User: The target is a DUF5655 domain-containing protein: MNLQASGAADCVEARWQRLPTTWRLMHERGGSPVLSRGVLALIEAASAEPSLRRLYPFTTRFTLWFSARTSHPFEVVAPAVEPLPGGRFQVLSPTRKRVIGEADTARAAVALVVAGLAQAPYSDPDSDPDADSDPDA

The starting nanobody, numbered sequentially: QVQLQESGGGLVQPGGSLRLSCAASGDISSFHIMGWYRQSPGKQRELVATIYSDGASAHVYSVKGRFTISRENAKNAWYLQMNSLKPEDTGVYYCHAIDSSGRGSWGQGTQVTVSS

In silico complex, binder last:
Amino acid sequence: MNLQASGAADCVEARWQRLPTTWRLMHERGGSPVLSRGVLALIEAASAEPSLRRLYPFTTRFTLWFSARTSHPFEVVAPAVEPLPGGRFQVLSPTRKRVIGEADTARAAVALVVAGLAQAPYSDPDSDPDADSDPDA
Amino acid sequence: QVQLQESGGGLVQPGGSLRLSCAASGDISSFHIMGWYRQSPGKQRELVATIYSDGASAHVYSVKGRFTISRENAKNAWYLQMNSLKPEDTGVYYCHAIDSSGRGSWGQGTQVTVSS
């Protein structure tokens, strides 16, 4: 993942700065205070992770996503994460089709996201000697 | 580069237990996140459990309550305690570590077979 060409790193950093402010405002205005507080906690925990900090974060409803691109079409490359009404957190596959796990804290949920990012389908086998025995190089 | 080596796999009956170990060539206190993954026959590798360097941990839904990830700095290793094993837990188990920059290293895998 390389977002550092042509000012992309500035765009990613600006997004990480703006997103918590947006969600603080939404929390202050009511509606779903448990869920909005949960999203804030997820953004905060995720922003502390170097592997996620390099990605472009965005939200849909109460779900936090991580994109390799800074503009549409987004390229989701990590598990998604969202708060649950009871104060727990749910981690989903990048396609949303599968629940990977639940966690009691935003930080623990983010650990699953970071570890799931390392679970990439296949890496180039030519850069590593037979570590995963996949057929592609 | 850090080298990782899994051990502790084997054949076990349903309901049994195994303890997997991951030994590292470098000091594990330099890792940020450590984890266990598994690959069942015909399936893609999937996350099982993860632990931060400070001990905070999480497990995927399918193993929660049965598996426990832990670490032991004095032995430069981390572990996966697997209890109440089921046939669907059969697969090759891999350890993985991520340093503070997000760079990862994989072990070579250890076979776990749960069968009558």
């Amino acid at each position: 993942m390389n977002l550092q060409a042509s000012g992309a790193a500035d765009c990613v950093e600006a997004r990480w700065q703006r997103l918590p402010t947006t969600w603080r405002l939404m929390h202050e205005r009511g509606g779903s205070p448990v869920l909005s507080r949960g999203v804030l906690a997820l953004i905060e925990a995720a922003s502390a992770e170097p592997s996620l900090r390099r990605l472009y974060p965005f939200t849909t409803r109460f779900t936090l996503w991580f994109s390799a691109r800074t503009s549409h079409p987004f390229e989701v490359v990590a598990p998604a994460v969202e708060p649950l009404p009871g104060g727990r957190f749910q981690v989903l596959s990048p396609t949303r089709k599968r629940v990977i796990g639940e966690a009691d804290t935003a930080r623990a949920a983010v650990a699953l996201v970071v570890a799931g990012l390392a679970q990439a389908p296949y890496s180039d086998p030519d850069s590593d000697p037979d570590a995963d025995s996949d057929p592609d190089a | 580069q850090v080298q990782l080596q899994e051990s502790g796999g084997g054949l076990v009956q349903p309901g049994g237990s195994l303890r997997l170990s991951c030994a590292a060539s470098g000091d594990i206190s330099s890792f940020h996140i450590m984890g266990w993954y598994r690959q069942s026959p015909g399936k893609q590798r999937e996350l099982v459990a993860t632990i931060y360097s400070d001990g905070a941990s999480a497990h995927v839904y399918s193993v929660k309550g049965r598996f426990t990830i832990s670490r032991e700095n004095a032995k430069n290793a981390w572990y996966l305690q697997m209890n109440s094993l089921k046939p669907e837990d059969t697969g090759v188990y891999y350890c993985h570590a991520i340093d503070s920059s997000g760079r990862g290293s994989w072990g070579q895998g250890t076979q776990v077979t749960v069968s009558s």

Reply: All structures and binding effects here are computed, not measured.

User: What does T50E/S101T/G102L do to the binder?

Reply: Predicted binding is far weaker, with no reliable pose. The binder's T50 originally rests against the target's A111, L112 and A115, a nonpolar helix face that probably suits glutamate poorly. The two CDR3 mutations may also contribute.

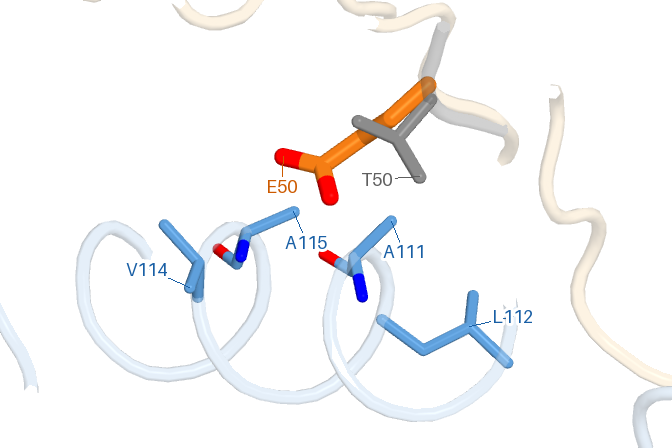
T50E overlaid on the earlier pose near A111, L112 and A115, with the old side chain gray, the new orange and target residues blue. The close-ups each come from a single predicted structure, whose polar contacts are dashed; the discussion ignores those that don't recur across predictions.

User: How about A56D/G102Q?

Reply: The calculation disfavors it. D56 forms a salt bridge with the target's R107 and Q102 meets its P50, but the binder's T50 loses contact with A111 and A115. The additions at the edges may not repay that central loss.

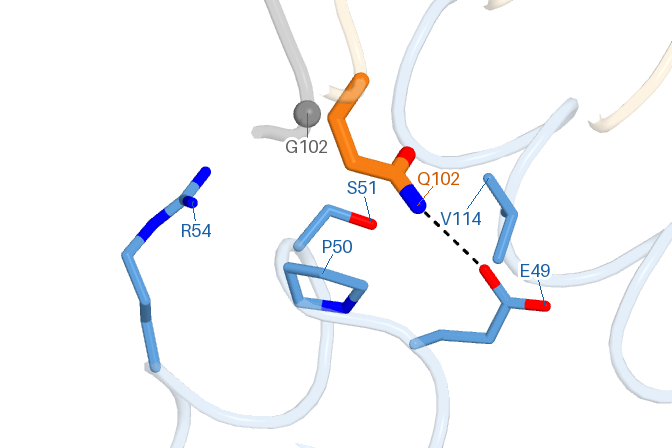
G102Q near the target's P50, S51 and R54.

User: And Y52F/A58L/G102L?

Reply: Predicted binding falls sharply, and no dependable pose emerges. Phenylalanine lacks the hydroxyl that lets the binder's Y52 hydrogen-bond to the target's E49. Leucine might also crowd the spot where A58 meets the target's A108 and L112, though the effects cannot be separated.

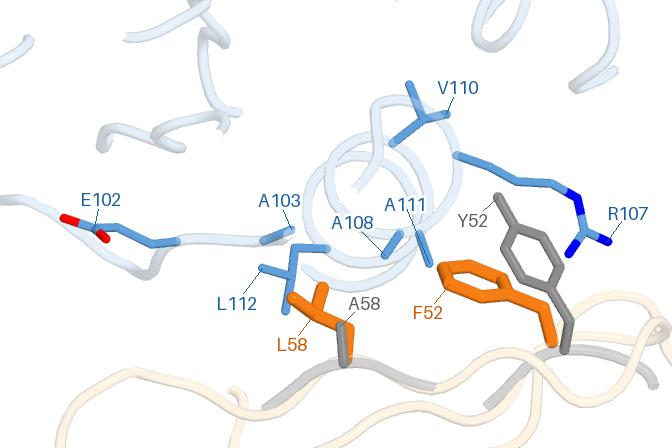
Y52F and A58L overlaid on the earlier pose near the target's R107, A108, A111 and L112.

User: What happens with Y52W/I98W/S101Q?

Reply: This mutant is strongly disfavored by the calculation, and its placement is uncertain. Tryptophan may not reproduce Y52's fit among the target's E49, R107 and A111. The other two mutations enlarge CDR3 residues that only graze the target, so crowding there is possible too.

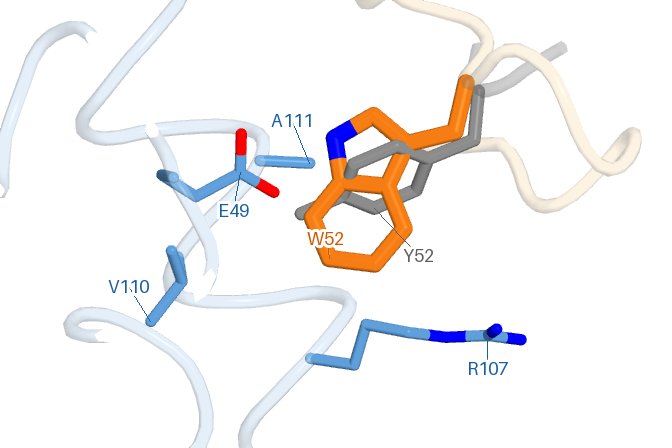
Y52W near the target's E49, R107 and A111.

User: What about S101A/G102L?

Reply: Predicted binding is weaker. A101 makes no lasting contact, while L102 reaches the target's S51. In the framework, K64 gains a salt bridge to the target's D104, but Y61 loses its backbone hydrogen bond with the target's I100, perhaps the costlier change.

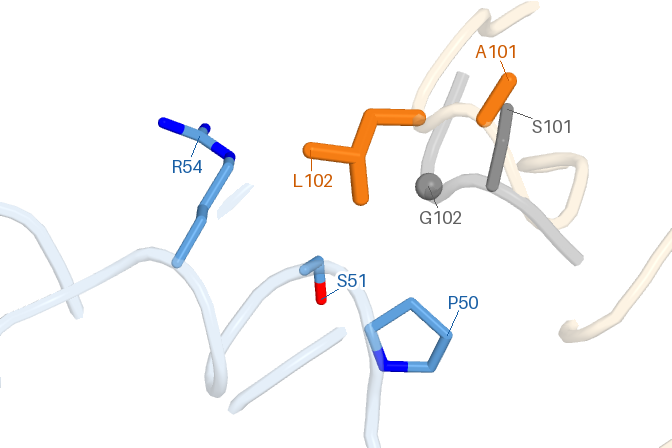
S101A and G102L near the target's P50, S51 and R54.

User: And I33Q alone?

Reply: Predicted binding is much weaker. In CDR1, I33 lies against the target's V114, and a polar amide could weaken that hydrophobic contact. Without a trustworthy pose for the mutant, this remains a guess.

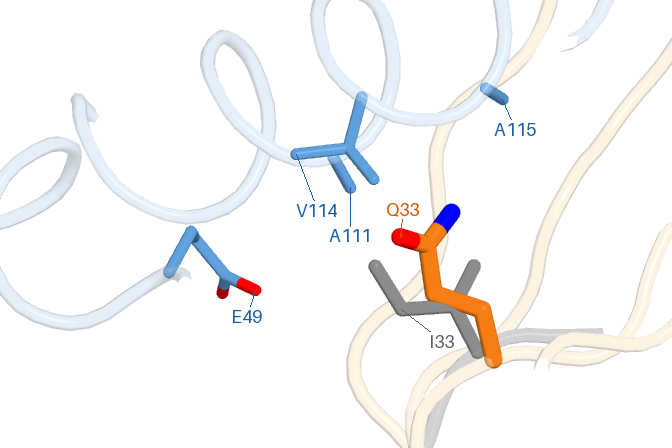
I33Q overlaid on the earlier pose near the target's A111, V114 and A115.

User: How does D54E fare?

Reply: The calculation favors it, making it the new baseline. Either acid at this CDR2 position pairs with the target's R107. Elsewhere, the binder's Y61 gains contact with the target's V99, I100 and G101, while R45 loses a backbone hydrogen bond to the target's Q119. The longer side chain may let the framework settle differently.

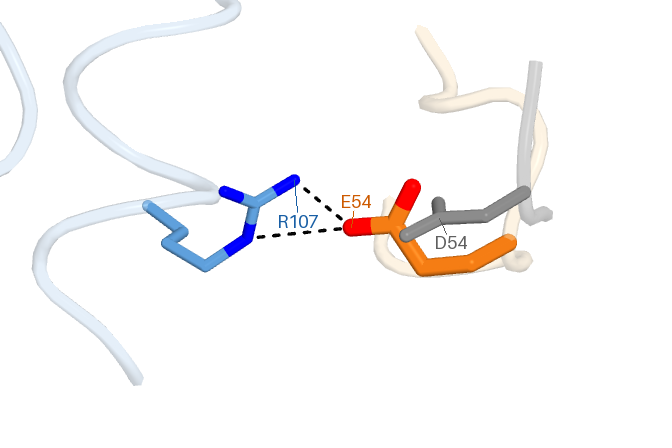
D54E beside the target's R107.

User: From there, what does I33Q/E54D/I98L do?

Reply: Predicted binding is about the same, so the D54E baseline stays. Q33 keeps contact with the target's V114 and hydrogen-bonds to the backbone of A111. D54 retains the salt bridge, L98 only brushes V114, and the binder's S101 gains a backbone hydrogen bond to the target's R54. Only I98L separates this mutant from I33Q alone, and its faint contact does not explain the difference.

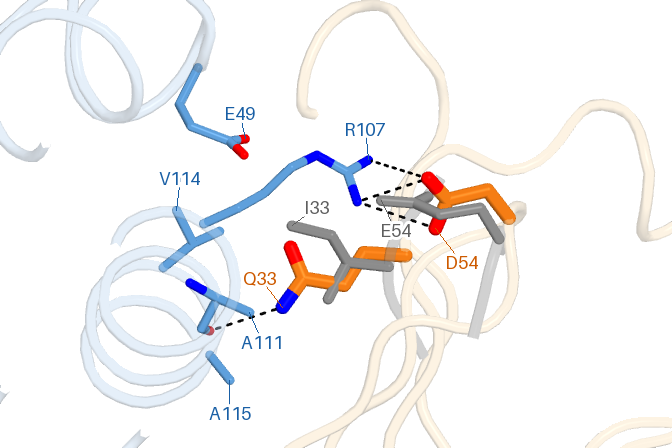
I33Q and E54D near the target's R107, A111 and V114.

User: What about H32N/I33L/Y52I?

Reply: Predicted binding drops steeply, leaving no reliable pose. The mutations replace both H32 and Y52, which hydrogen-bond to the target's E49, and reshape the residue against its V114. Isoleucine has no side-chain donor, so lost bonding to E49 is one plausible cause.

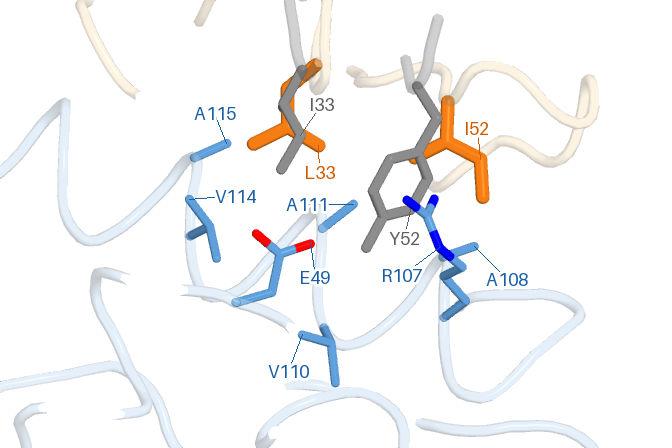
Y52I and I33L near the target's E49, A111 and V114.

User: And E54D/A56V/S57A?

Reply: Predicted binding is stronger, and this becomes the baseline. D54 still pairs with the target's R107. Where A56 has no lasting contact, the larger V56 reaches the target's A108, which residue 57 only skims as either serine or alanine. The added nonpolar contact is a likely contributor, though valine is not tested alone.

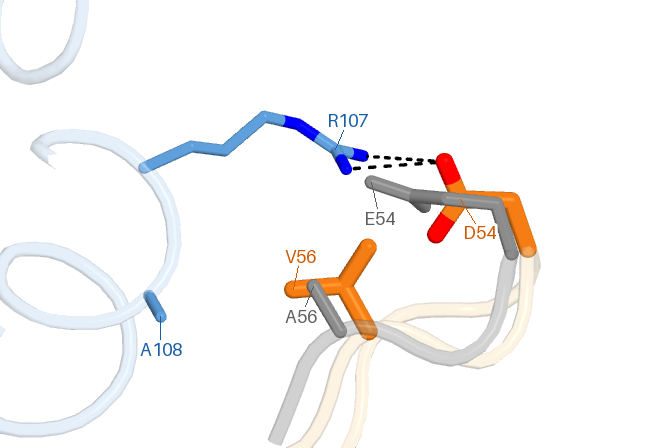
E54D and A56V beside the target's R107 and A108.

User: What does Y52K/G102V give?

Reply: The calculation heavily disfavors it. K52 forms a salt bridge with the target's E49, but gives up the ring's contact with R107 and puts a positive charge beside that arginine, probably a poor trade. V102 touches the target's P50, S51 and R54.

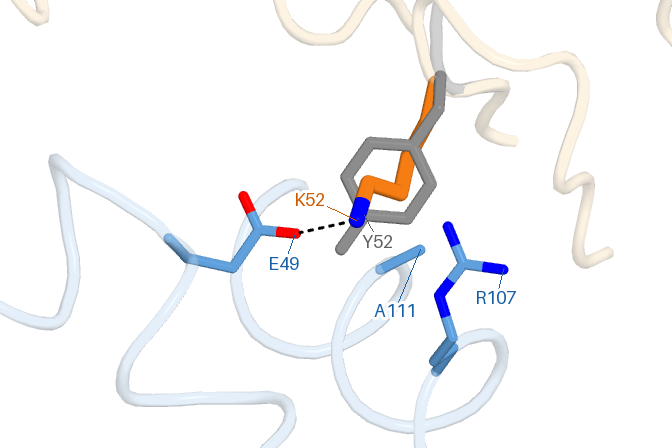
Y52K near the target's E49, R107 and A111, with the old binder overlaid on the new pose.

User: And G102V by itself?

Reply: Predicted binding is essentially unchanged, and the baseline stands. Glycine only grazes the target's P50, whereas valine meets its A118, and the binder's I98 gains contact with A115. Since valine is tolerated, Y52K accounts for the previous mutant's loss.

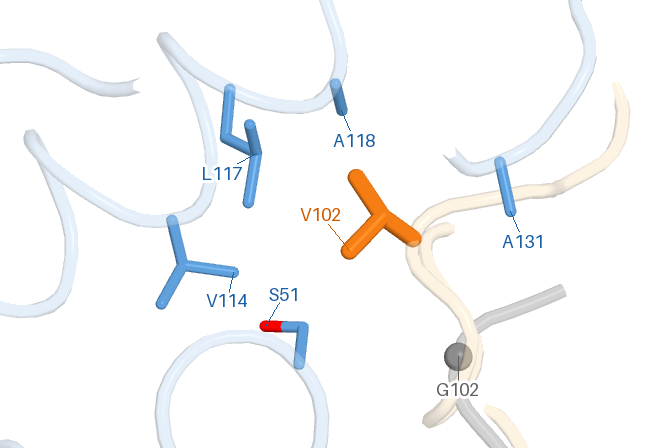
G102V near the target's S51, V114 and A118, with the old binder overlaid on the new pose.

User: What about I33Q/G102V?

Reply: The pair is favored by the calculation and is carried forward. Q33 hydrogen-bonds to the target's A111 backbone while still touching V114. V102 meets the target's S51 and A118, and the binder's I98 contacts A115 and A118. Because G102V alone is neutral, glutamine makes the difference here. Its large penalty in the starting design suggests that its value depends on the surrounding residues.

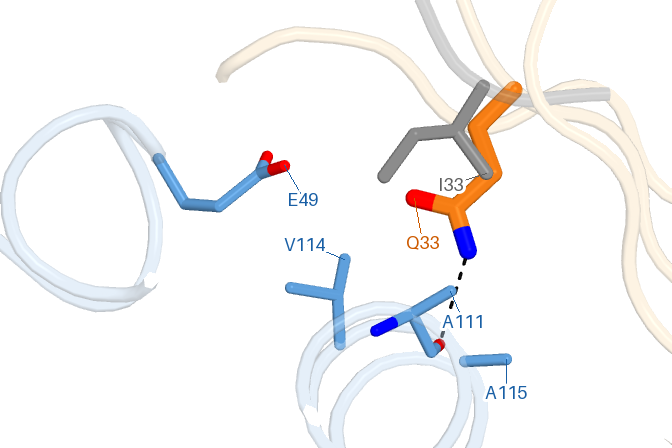
I33Q near the target's A111, V114 and A115.

User: How does S101P do?

Reply: It leaves predicted binding about level, so the baseline keeps serine. S101 only brushes the target's R54, and proline has no lasting contact. The neighboring binder residue, S100, loses its backbone hydrogen bond to R54, apparently at little cost.

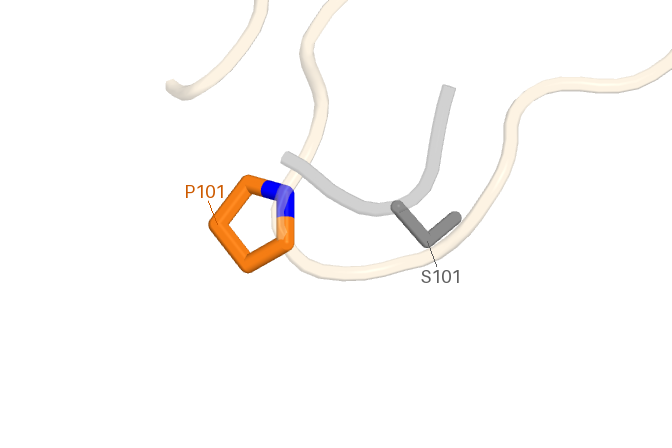
S101P, with the old binder overlaid on the new pose and no target residue close enough to draw.

User: And H32Y/Y52F/V56A?

Reply: Predicted binding is far weaker, and the pose shifts. Both hydrogen bonds to the target's E49 disappear: Y32 lies against R107, and F52 against R107, A108 and A111. A56 moves to the target's T105, and A57 bonds to its D104. Meanwhile the binder's Q33 and Y37 lose their hydrogen bonds to the helix backbone. The E49 bonds may help hold the binder in register, but no single mutation can be blamed.

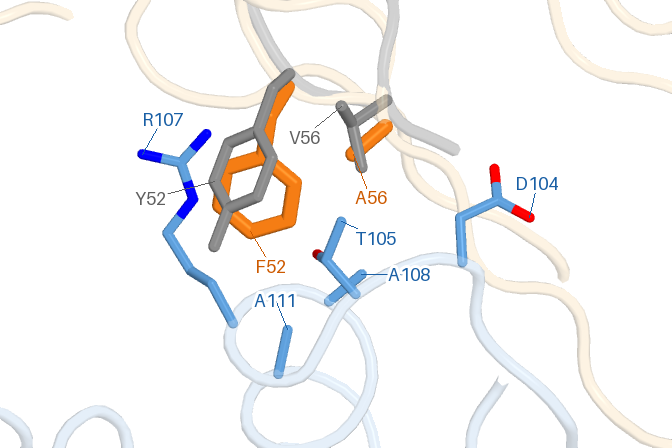
Y52F and V56A near the target's T105, R107 and A111, with the old binder overlaid on the new pose.

User: What does D54Y do?

Reply: It is strongly disfavored by the calculation. The salt bridge to the target's R107 gives way to a glancing contact, and the binder's Y52 also loses touch with that arginine. In CDR3, I98 and S100 lose contacts with the target's A115 and R54, respectively. Since both acids are tolerated at binder position 54, negative charge appears to matter.

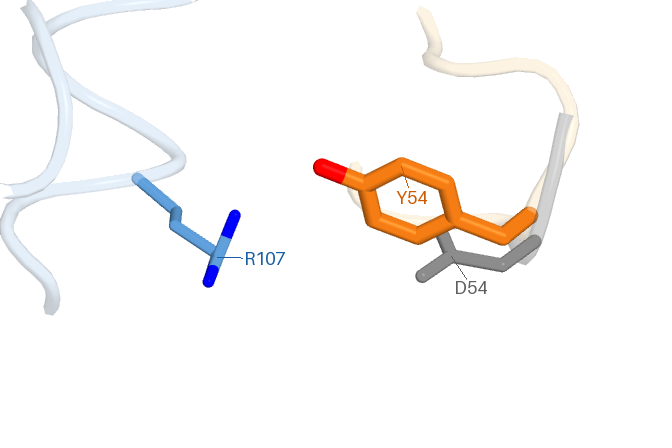
D54Y beside the target's R107.

User: Which design is best overall, and what does this target want?

Reply: The best carries I33Q/A56V/S57A/G102V, with a confidently modelled interface and far stronger predicted binding than the start: QVQLQESGGGLVQPGGSLRLSCAASGDISSFHQMGWYRQSPGKQRELVATIYSDGVAAHVYSVKGRFTISRENAKNAWYLQMNSLKPEDTGVYYCHAIDSSVRGSWGQGTQVTVSS

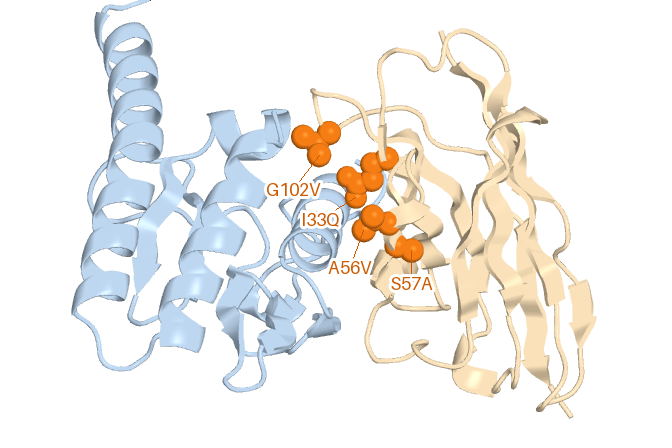
The final complex, with the target pale blue, the binder pale orange and mutated side chains as orange spheres.

The predictions favor covering the target's helix from R107 to Q119 with mostly uncharged side chains: the binder's Y37, L47, T50, V56, A58, I98 and V102. Q33 adds a hydrogen bond to that helix, though it helps only in some backgrounds. Framework residues V60 and Y61 hold the neighboring strand around the target's I100.

Beside this nonpolar face, the calculation favors an acid at binder position 54 for the target's R107, and hydrogen-bonding H32 and Y52 for its E49. Binder position 101 appears more permissive.

The clearest things to avoid are lysine at 52 and tyrosine in place of the acid at 54. Every other replacement of Y52 is also disfavored, as are glutamate at 50 and leucine at 102, although those appear only alongside other mutations.